This site sets a chemical problem of mixed character. The target, a bacterial DUF4145 domain-containing protein, offers greasy and aromatic surface at W28, V34, M35, I45 and F65, but charged residues are threaded all through it: R10, K15 and R38 on the basic side, D30, E41, E46, E49 and D64 on the acidic side. A binder has to bury the first group without leaving the second unsatisfied or facing its own charge.

The target sequence: MPRALVANTRGYIEKVVDQVNGCYEKGWFDGCAVMMRRLLETLIIECFEKHGIANKIKDTRNGDFLYLSELIGHTLKERAWNLGRNSKRALPILKAVGDQSAHSRRYNAHREDIDKLLPDFRTACQELLYIAGLK

The starting binder, a minibinder and the first parent sequence: GEEERERFMERYFMRREIKAIRGRNPEEMDDETLEDWVGFLAAMAGEDPANAEAARELIEKFRRVLRRRQ

The predicted pose of the binder on its target:
Amino acid sequence: MPRALVANTRGYIEKVVDQVNGCYEKGWFDGCAVMMRRLLETLIIECFEKHGIANKIKDTRNGDFLYLSELIGHTLKERAWNLGRNSKRALPILKAVGDQSAHSRRYNAHREDIDKLLPDFRTACQELLYIAGLK
Amino acid sequence: GEEERERFMERYFMRREIKAIRGRNPEEMDDETLEDWVGFLAAMAGEDPANAEAARELIEKFRRVLRRRQ
Repeated sequence: MPRALVANTRGYIEKVVDQVNGCYEKGWFDGCAVMMRRLLETLIIECFEKHGIANKIKDTRNGDFLYLSELIGHTLKERAWNLGRNSKRALPILKAVGDQSAHSRRYNAHREDIDKLLPDFRTACQELLYIAGLK
Repeated sequence: GEEERERFMERYFMRREIKAIRGRNPEEMDDETLEDWVGFLAAMAGEDPANAEAARELIEKFRRVLRRRQ
């Protein structure tokens, strides 16, 4: 994940990208997947907060933010922005992988699992940064 | 404002991830997977003091499984 993509955005976003890359370099691919999920969740929340609609992505029972699969679902249907063609393709793919992971007992992501996701992950992050007013 | 939101996001998401990891059964993981999680959790504990104790508890739980297999 290119660090330049998130340079000068927010300190915690830069930290999360460093953690994604650090896990990848160390071969901790399960940790890499965790940090990739955290980055997407963070960026989606920034989008909704930028547009003053973060209440739409909170669980009404406890006020906690929704998990990634539902966050992606809300992002795709939200009328406050127009997603580009590439993100409209990438986000459903990332949602489907997240849904499958939630039901799987497989605990060992491999390099190839991460490598297959990186293009769509990067595409989604680039547009979410734009929508959040961070790039 | 922004610094307060940064601290909230770091603590909130890390707490959720630790909870999810705690819910997994380390006996079902192979040694490589366990060692990778230990490395990840150790790095995470160094970055986030608020979740450091929970991360260290998980590290010890995973290390106990590794020791038993030796």

Every structure here is a computed model, and every change in binding is a prediction, not a measurement. In the starting model, helix 1 of the binder runs along target residues from R10 to I45 and reaches F65 and Y67, while helix 2 covers W28, V34 and M35. Each mutation below is tried on the parent sequence of the moment.

Variant 1: A43R

Q: A43, on the binder's helix 2, is a small residue resting against the target's W28. What happens when A43R puts a long, positively charged side chain there?

A: The variant is expected to be a weaker binder, so the parent sequence stays as it is. R43 still lies against W28 in the model, so the contact itself survives. A likely reason is that a bulky charged chain suits this spot beside an aromatic ring less well than a small nonpolar one.

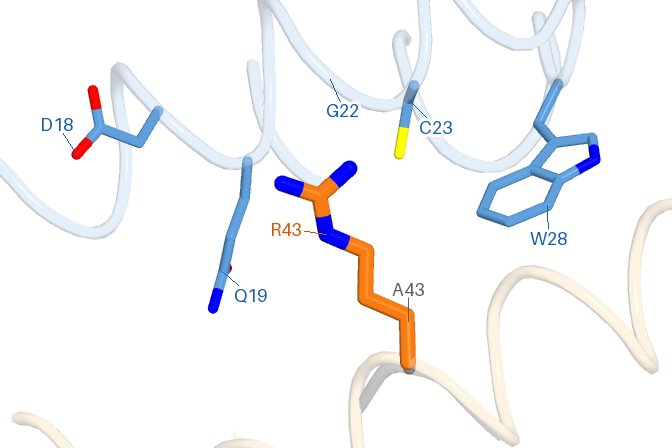
Close-up of A43R beside target residues W28, Q19 and C23, with the old side chain in gray, the new one in orange and the target's residues in blue. These views use one predicted model apiece and draw its polar contacts as dashes; the text goes by what most predictions agree on, which may be fewer bonds.

Variant 2: E17L

Q: E17, on helix 1, touches V34 and forms a salt bridge with the target's R37, though it also sits near E41, a like charge. Is a greasy side chain better here, as in E17L?

A: E17L is predicted to bind less well than the parent sequence, which is kept. L17 still touches V34, but the salt bridge to R37 is gone. The loss of that charge pairing probably outweighs the relief from E41.

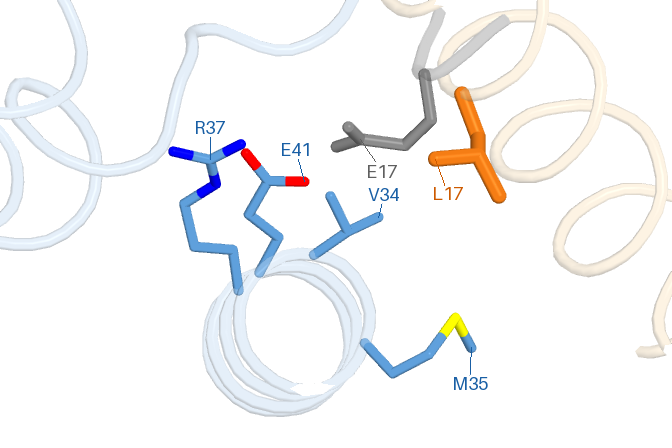
Close-up of E17L near target residues V34, R37 and E41.

Variant 3: G39L

Q: G39, on helix 2, comes close to W28 but makes little contact with it. Does G39L, which adds a sizeable nonpolar side chain, make better use of that tryptophan?

A: The prediction is a weaker binder, and the parent sequence does not change. L39 does now pack against W28, and the binder's F40 reaches it too. The contacts alone would suggest a gain, so they do not explain this result.

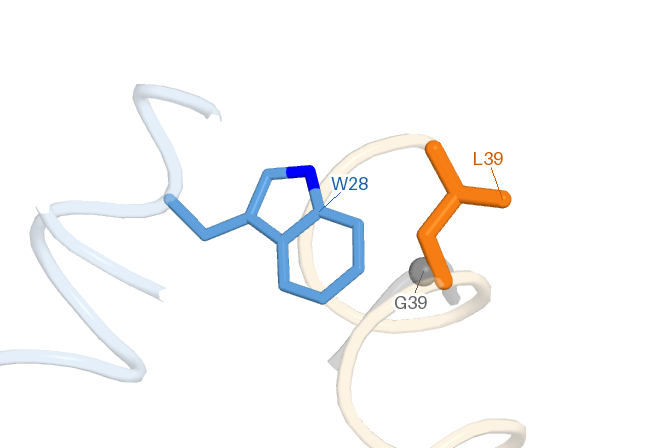
Close-up of G39L beside the target's W28.

Variant 4: F13Q

Q: F13, on helix 1, lies against R38, E41 and I45, a mostly charged group. What does F13Q do by swapping the aromatic ring for a polar amide?

A: This variant is expected to be a stronger binder, and it becomes the new parent sequence. Q13 still touches R38 and now hydrogen-bonds to that residue's backbone, as well as to E41 and T42. Elsewhere, the binder's R16 gains hydrogen bonds to the backbone of F65 and L66, while Y12 loses its contact with F65. A polar side chain probably suits these polar and charged neighbors better than a greasy ring.

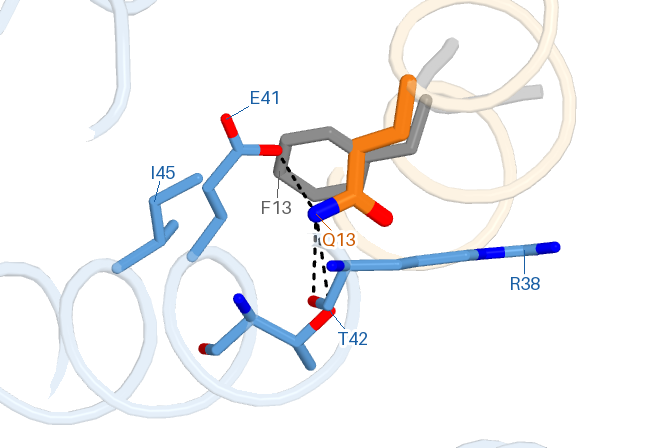
Close-up of F13Q near target residues R38, E41, T42 and I45.

Variant 5: E6G

Q: E6, on helix 1, rests against the target's Y12. What is the effect of E6G, which removes the side chain altogether?

A: The modelled binding improves, so E6G joins F13Q in the parent sequence. G6 hardly meets Y12 any more. At a distance, the binder's E47 trades a hydrogen bond with Q19 for a salt bridge with K15, and R16 loses its hydrogen bond to the backbone of L66. The glutamate was evidently not essential, but the contacts do not show clearly why glycine is better.

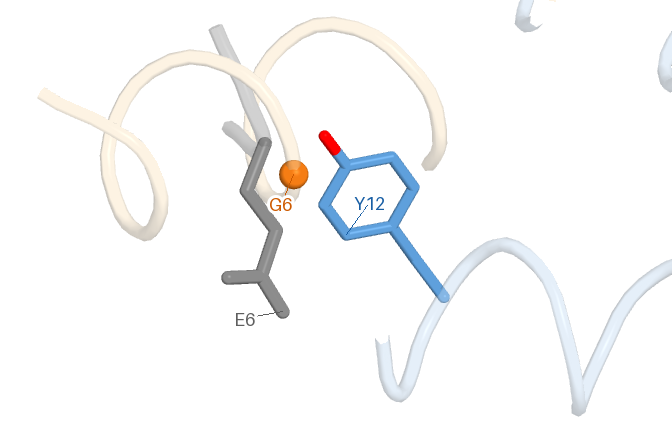
Close-up of E6G near the target's Y12.

Variant 6: R5Q

Q: R5, on helix 1, touches E46 and E49 and forms a salt bridge with E46, despite having the like-charged R10 nearby. Can a neutral residue do the job, as in R5Q?

A: R5Q is predicted to be a weaker binder, and the parent sequence stands. Q5 keeps no lasting contact with the target. The simplest inference is that the positive charge matters here, because it pairs with an acidic patch.

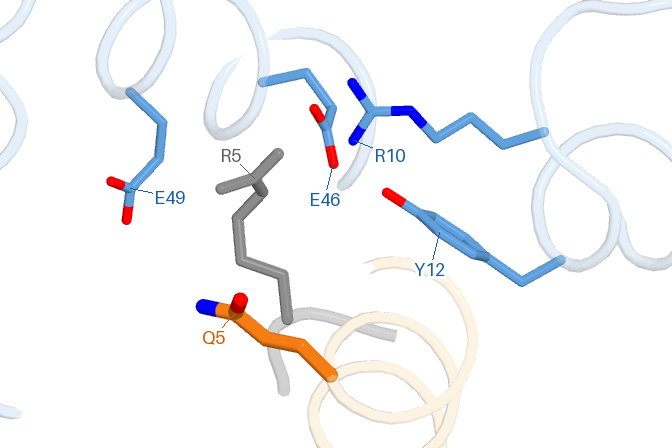
Close-up of R5Q near target residues R10, E46 and E49.

Variant 7: D36E

Q: D36, on helix 2, lies against W28. D36E keeps the negative charge and only lengthens the side chain; does that small difference matter?

A: It appears to matter a great deal: the variant is expected to be a much weaker binder, and the parent sequence is retained. E36 still touches W28 but now comes near the target's D30, a like charge. E47 also goes back from its salt bridge with K15 to a hydrogen bond with Q19. Repulsion from D30 may contribute, though it seems a modest cause for so large a drop.

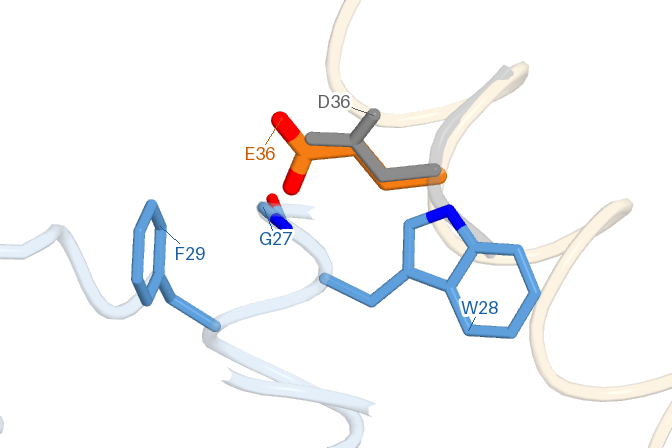
Close-up of D36E near target residues G27 and W28.

Variant 8: F40M

Q: F40, on helix 2, fills a nonpolar area made by C23, W28, G31, V34 and M35. Can F40M, with a flexible but still greasy side chain, take its place?

A: The predicted binding is much weaker, and the parent sequence keeps F40. M40 holds on to only W28 and M35. Around it, R16 swaps its hydrogen bond to the F65 backbone for a salt bridge with E41, D36 pairs with K26, and W37 moves onto W28. Methionine probably fills this pocket less completely than the broad aromatic ring.

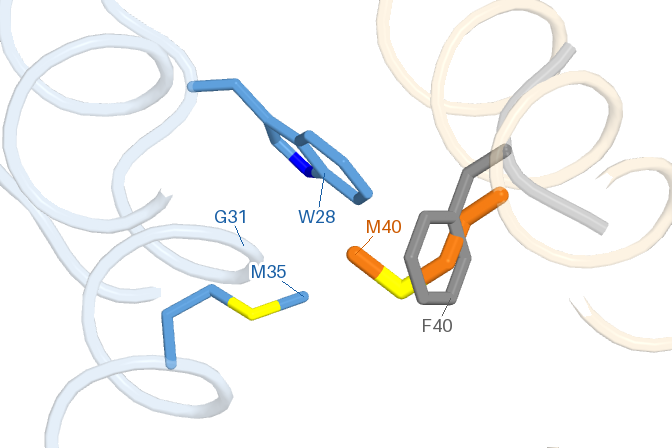
Close-up of F40M near target residues W28, G31 and M35, with the old binder laid onto the new pose.

Variant 9: A43R

Q: The parent sequence now carries Q13 and G6. A43 on helix 2 still sits against W28; does A43R fare differently in this new setting?

A: It does not: the variant is again expected to be a weaker binder, and A43 stays. R43 touches W28 as before. Meanwhile R24 loses a hydrogen bond to the backbone of Y107, and E47 exchanges its K15 salt bridge for a hydrogen bond to Q19. As in the earlier setting, a large charged side chain seems a poor replacement for a small one beside this tryptophan.

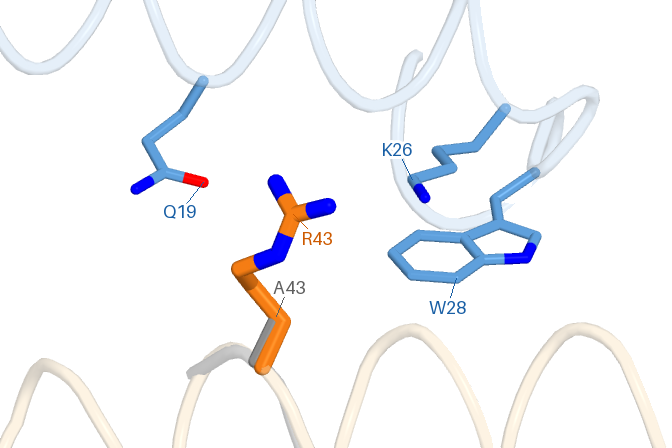
Close-up of A43R in the updated parent sequence, near target residues Q19, K26 and W28.

Variant 10: E17D

Q: E17, on helix 1, touches V34, pairs with R37 and sits near E41. What if the acid is kept but shortened, as in E17D?

A: Little changes: the variant is predicted to bind about as well as the parent sequence, which is kept. D17 still touches V34 and forms salt bridges with both R37 and R38. Keeping the negative charge is probably what preserves binding, since the uncharged leucine was predicted to do worse here.

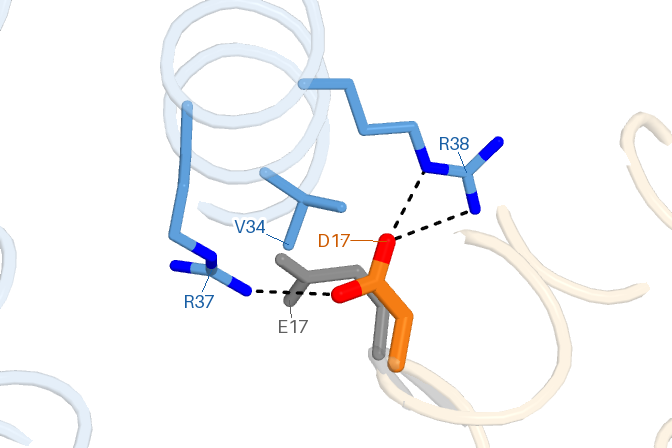
Close-up of E17D near target residues V34, R37 and R38.

Variant 11: M14Y

Q: M14, on helix 1, lies against the target's R38. Does M14Y, with its larger aromatic ring, get more from that arginine?

A: No real difference is expected in binding, so the parent sequence remains. Y14 meets R38 only in passing. This contact is probably a minor one, as weakening it costs little in the prediction.

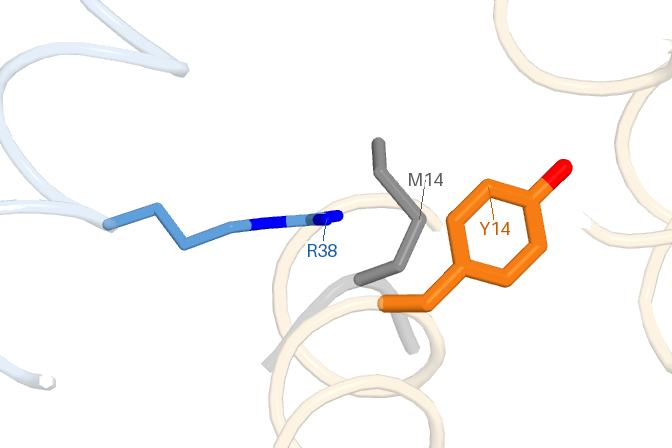
Close-up of M14Y near the target's R38.

Variant 12: F40P

Q: F40, on helix 2, still covers C23, W28, G31, V34 and M35. What does F40P do, given that proline is small and fits poorly inside a helix?

A: The variant is expected to be a much weaker binder, and the parent sequence is unchanged. The model does not settle on a trustworthy placement, so there are no new contacts to interpret. Proline likely both removes the aromatic ring and disturbs the helix that carries it.

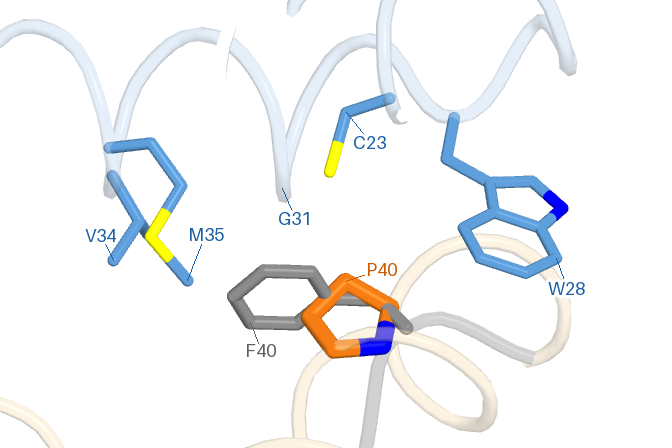
Close-up of F40P near target residues C23, W28, G31, V34 and M35.

Variant 13: R16I

Q: R16, on helix 1, hydrogen-bonds to the backbone of F65 and lies against Y67. Could the greasy side chain of R16I serve as well beside these aromatic residues?

A: Apparently not: predicted binding falls sharply, and R16 is kept. Here too the modelled pose is too uncertain to read contacts from. Isoleucine cannot make the arginine's hydrogen bond or carry its charge, which is a plausible reason for the loss.

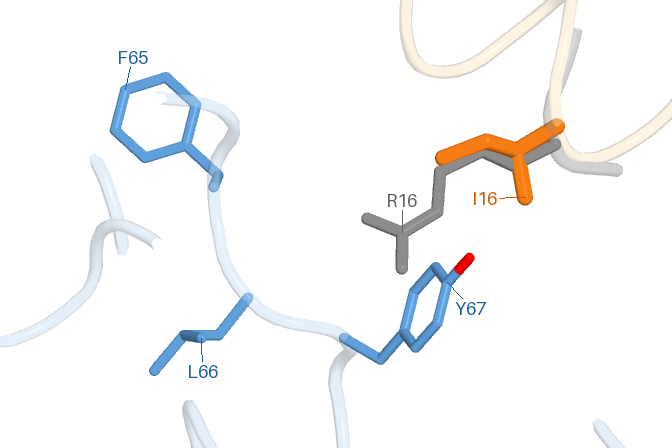
Close-up of R16I near target residues F65, L66 and Y67.

Variant 14: Y12E

Q: The binder's Y12, on helix 1, lies against the target's D64. What happens when Y12E sets an acid next to that acid?

A: The variant is predicted to bind about equally well, so nothing is carried forward. E12 now faces D64 as a like charge. One would expect some penalty, yet none is visible, and the contacts do not say why.

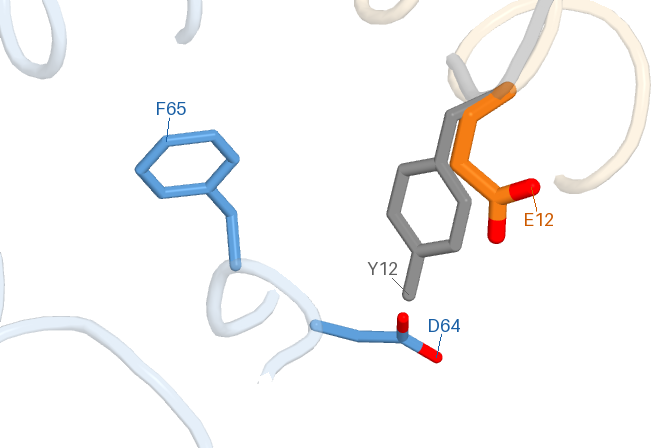
Close-up of Y12E near target residues D64 and F65.

Variant 15: M44K

Q: M44, on helix 2, rests against Q19, a polar residue. Does M44K, which can offer a hydrogen bond, suit it better?

A: M44K is expected to be a weaker binder, and the parent sequence holds. K44 does hydrogen-bond to Q19 and touches M35. However, Q13 loses its hydrogen bond to the R38 backbone, and E47 gives up its salt bridge with K15 for a hydrogen bond to Q19. Those losses may outweigh the local gain.

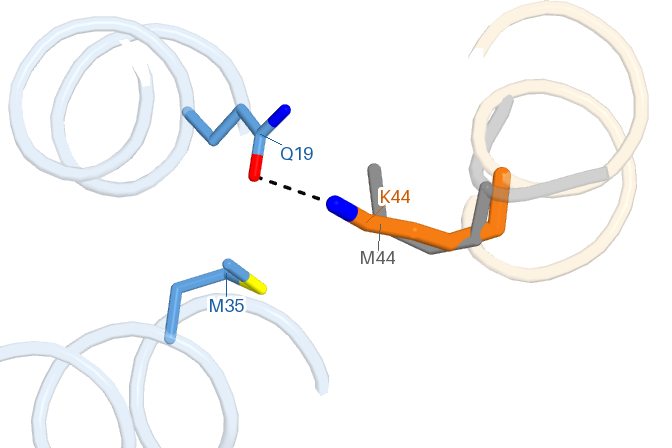
Close-up of M44K near target residues Q19 and M35.

Variant 16: E2K

Q: E2, near the start of helix 1, touches R10 and forms a salt bridge with it. What follows when E2K reverses the charge?

A: Weaker binding is predicted, and E2 remains in the parent sequence. K2 still touches R10, but as a like charge. R16 also shifts from the F65 backbone to a salt bridge with E41. Replacing attraction with repulsion at R10 is the likely reason.

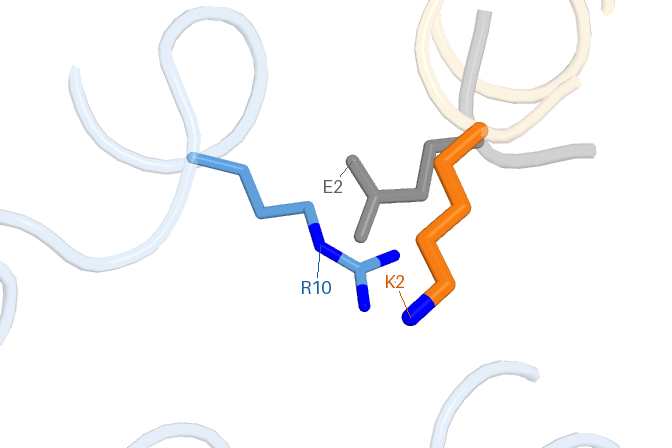
Close-up of E2K near the target's R10.

Variant 17: Q13H

Q: Q13, on helix 1, touches R38 and hydrogen-bonds to its backbone, to E41 and to T42. Q13H brings back a ring, but a polar one; how does it compare?

A: It is expected to be a stronger binder, and H13 enters the parent sequence. H13 touches R38 and keeps the hydrogen bond to T42, while those to E41 and the R38 backbone disappear. Elsewhere, the binder's R15 gains a salt bridge with D64. Histidine may suit the site by combining a ring with polarity, but with fewer direct hydrogen bonds the gain is only partly explained.

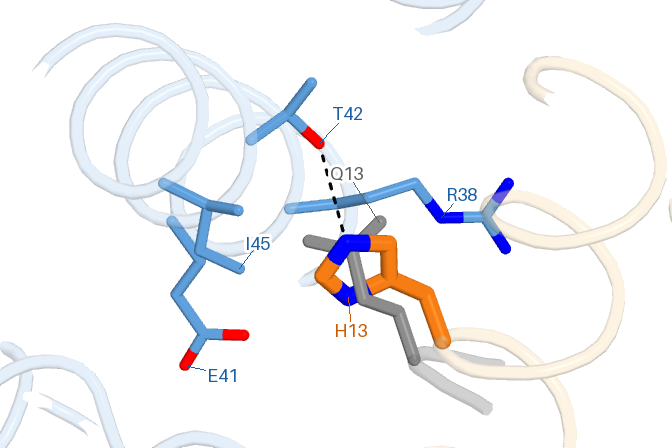
Close-up of Q13H near target residues R38, E41, T42 and I45.

Variant 18: E2D

Q: E2, on helix 1, still touches and pairs with R10. Does the shorter acid of E2D do as well?

A: Its predicted binding is about the same, so the parent sequence keeps E2. D2 holds the salt bridge with R10, although R15 loses its own with D64. The retained negative charge probably accounts for the small effect.

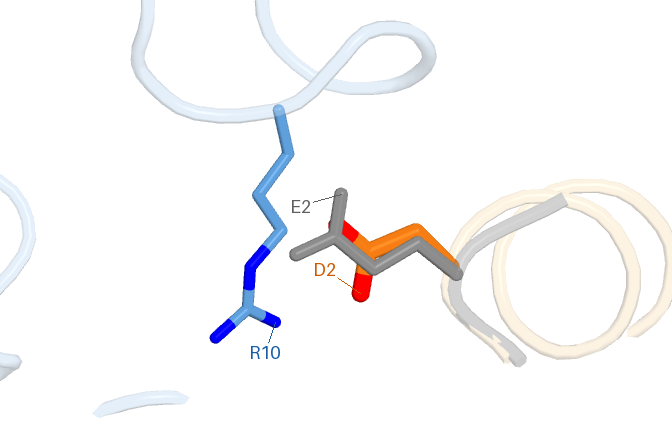
Close-up of E2D near the target's R10.

Variant 19: Y12F

Q: Y12, on helix 1, now touches D64 and F65 and hydrogen-bonds to the backbone of F65. Y12F removes only the hydroxyl group; is that bond important?

A: Seemingly not very: the variant is expected to bind on a par with the parent sequence, which stays. F12 keeps its contacts with D64 and F65 and loses the hydrogen bond. That bond probably adds little on its own.

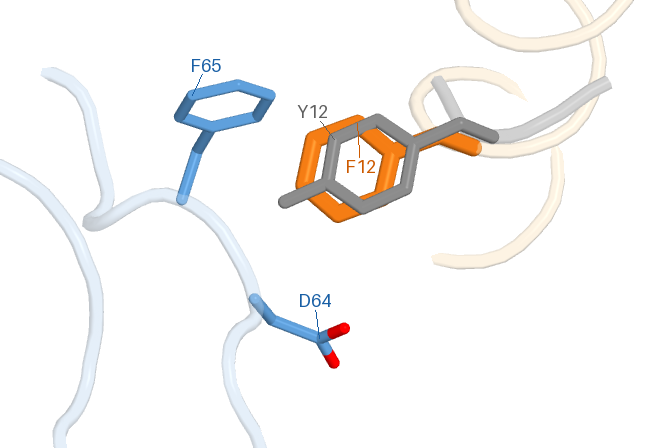
Close-up of Y12F near target residues D64 and F65.

What this target wants from a binder

The overall best design is the parent sequence left standing, which is the starting binder with E6G/F13H. It is expected to be a much stronger binder than the start.

The final binder sequence: GEEERGRFMERYHMRREIKAIRGRNPEEMDDETLEDWVGFLAAMAGEDPANAEAARELIEKFRRVLRRRQ

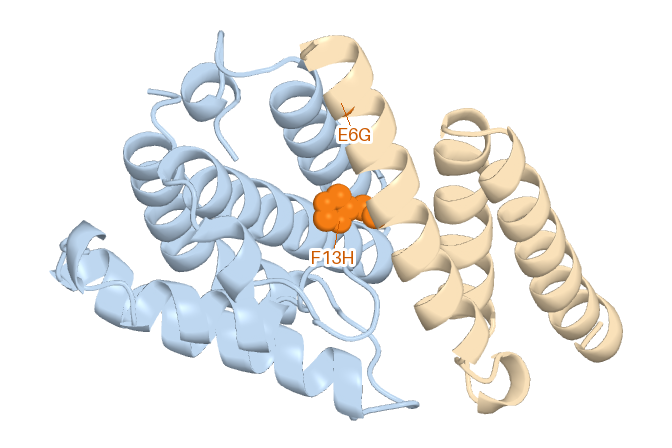
The whole final complex, with the target in pale blue, the binder in pale orange and the side chains that differ from the start as orange spheres.

The predictions favor a greasy, aromatic anchor on helix 2. F40 covers C23, G31, V34 and M35, and neither methionine nor proline replaces it. Beside W28, they favor keeping A43 small, leaving G39 as glycine and holding D36 at its short length; the reasons for the last two are less certain. M44 is also better left alone than changed to lysine.

On helix 1, charge should answer charge. An acid is favored at position 2, facing R10, and at position 17, near R37 and R38; in both places aspartate and glutamate are predicted to do about equally well. A positive charge is favored at R5, facing E46 and E49, and arginine at R16, which reaches the backbone of F65.

Position 13, near R38 and T42, calls for a polar side chain: glutamine is predicted to improve on phenylalanine, and histidine on glutamine. Glycine is favored over glutamate at position 6, for reasons the contacts leave open. Positions 12 and 14 tolerate the changes tried, so they offer room to vary.

What to avoid is a reversed charge at R10, a lost charge near the acidic patch, or extra bulk beside W28. A new contact is not proof of progress either: G39L and M44K both gain contacts and are still predicted to bind less well.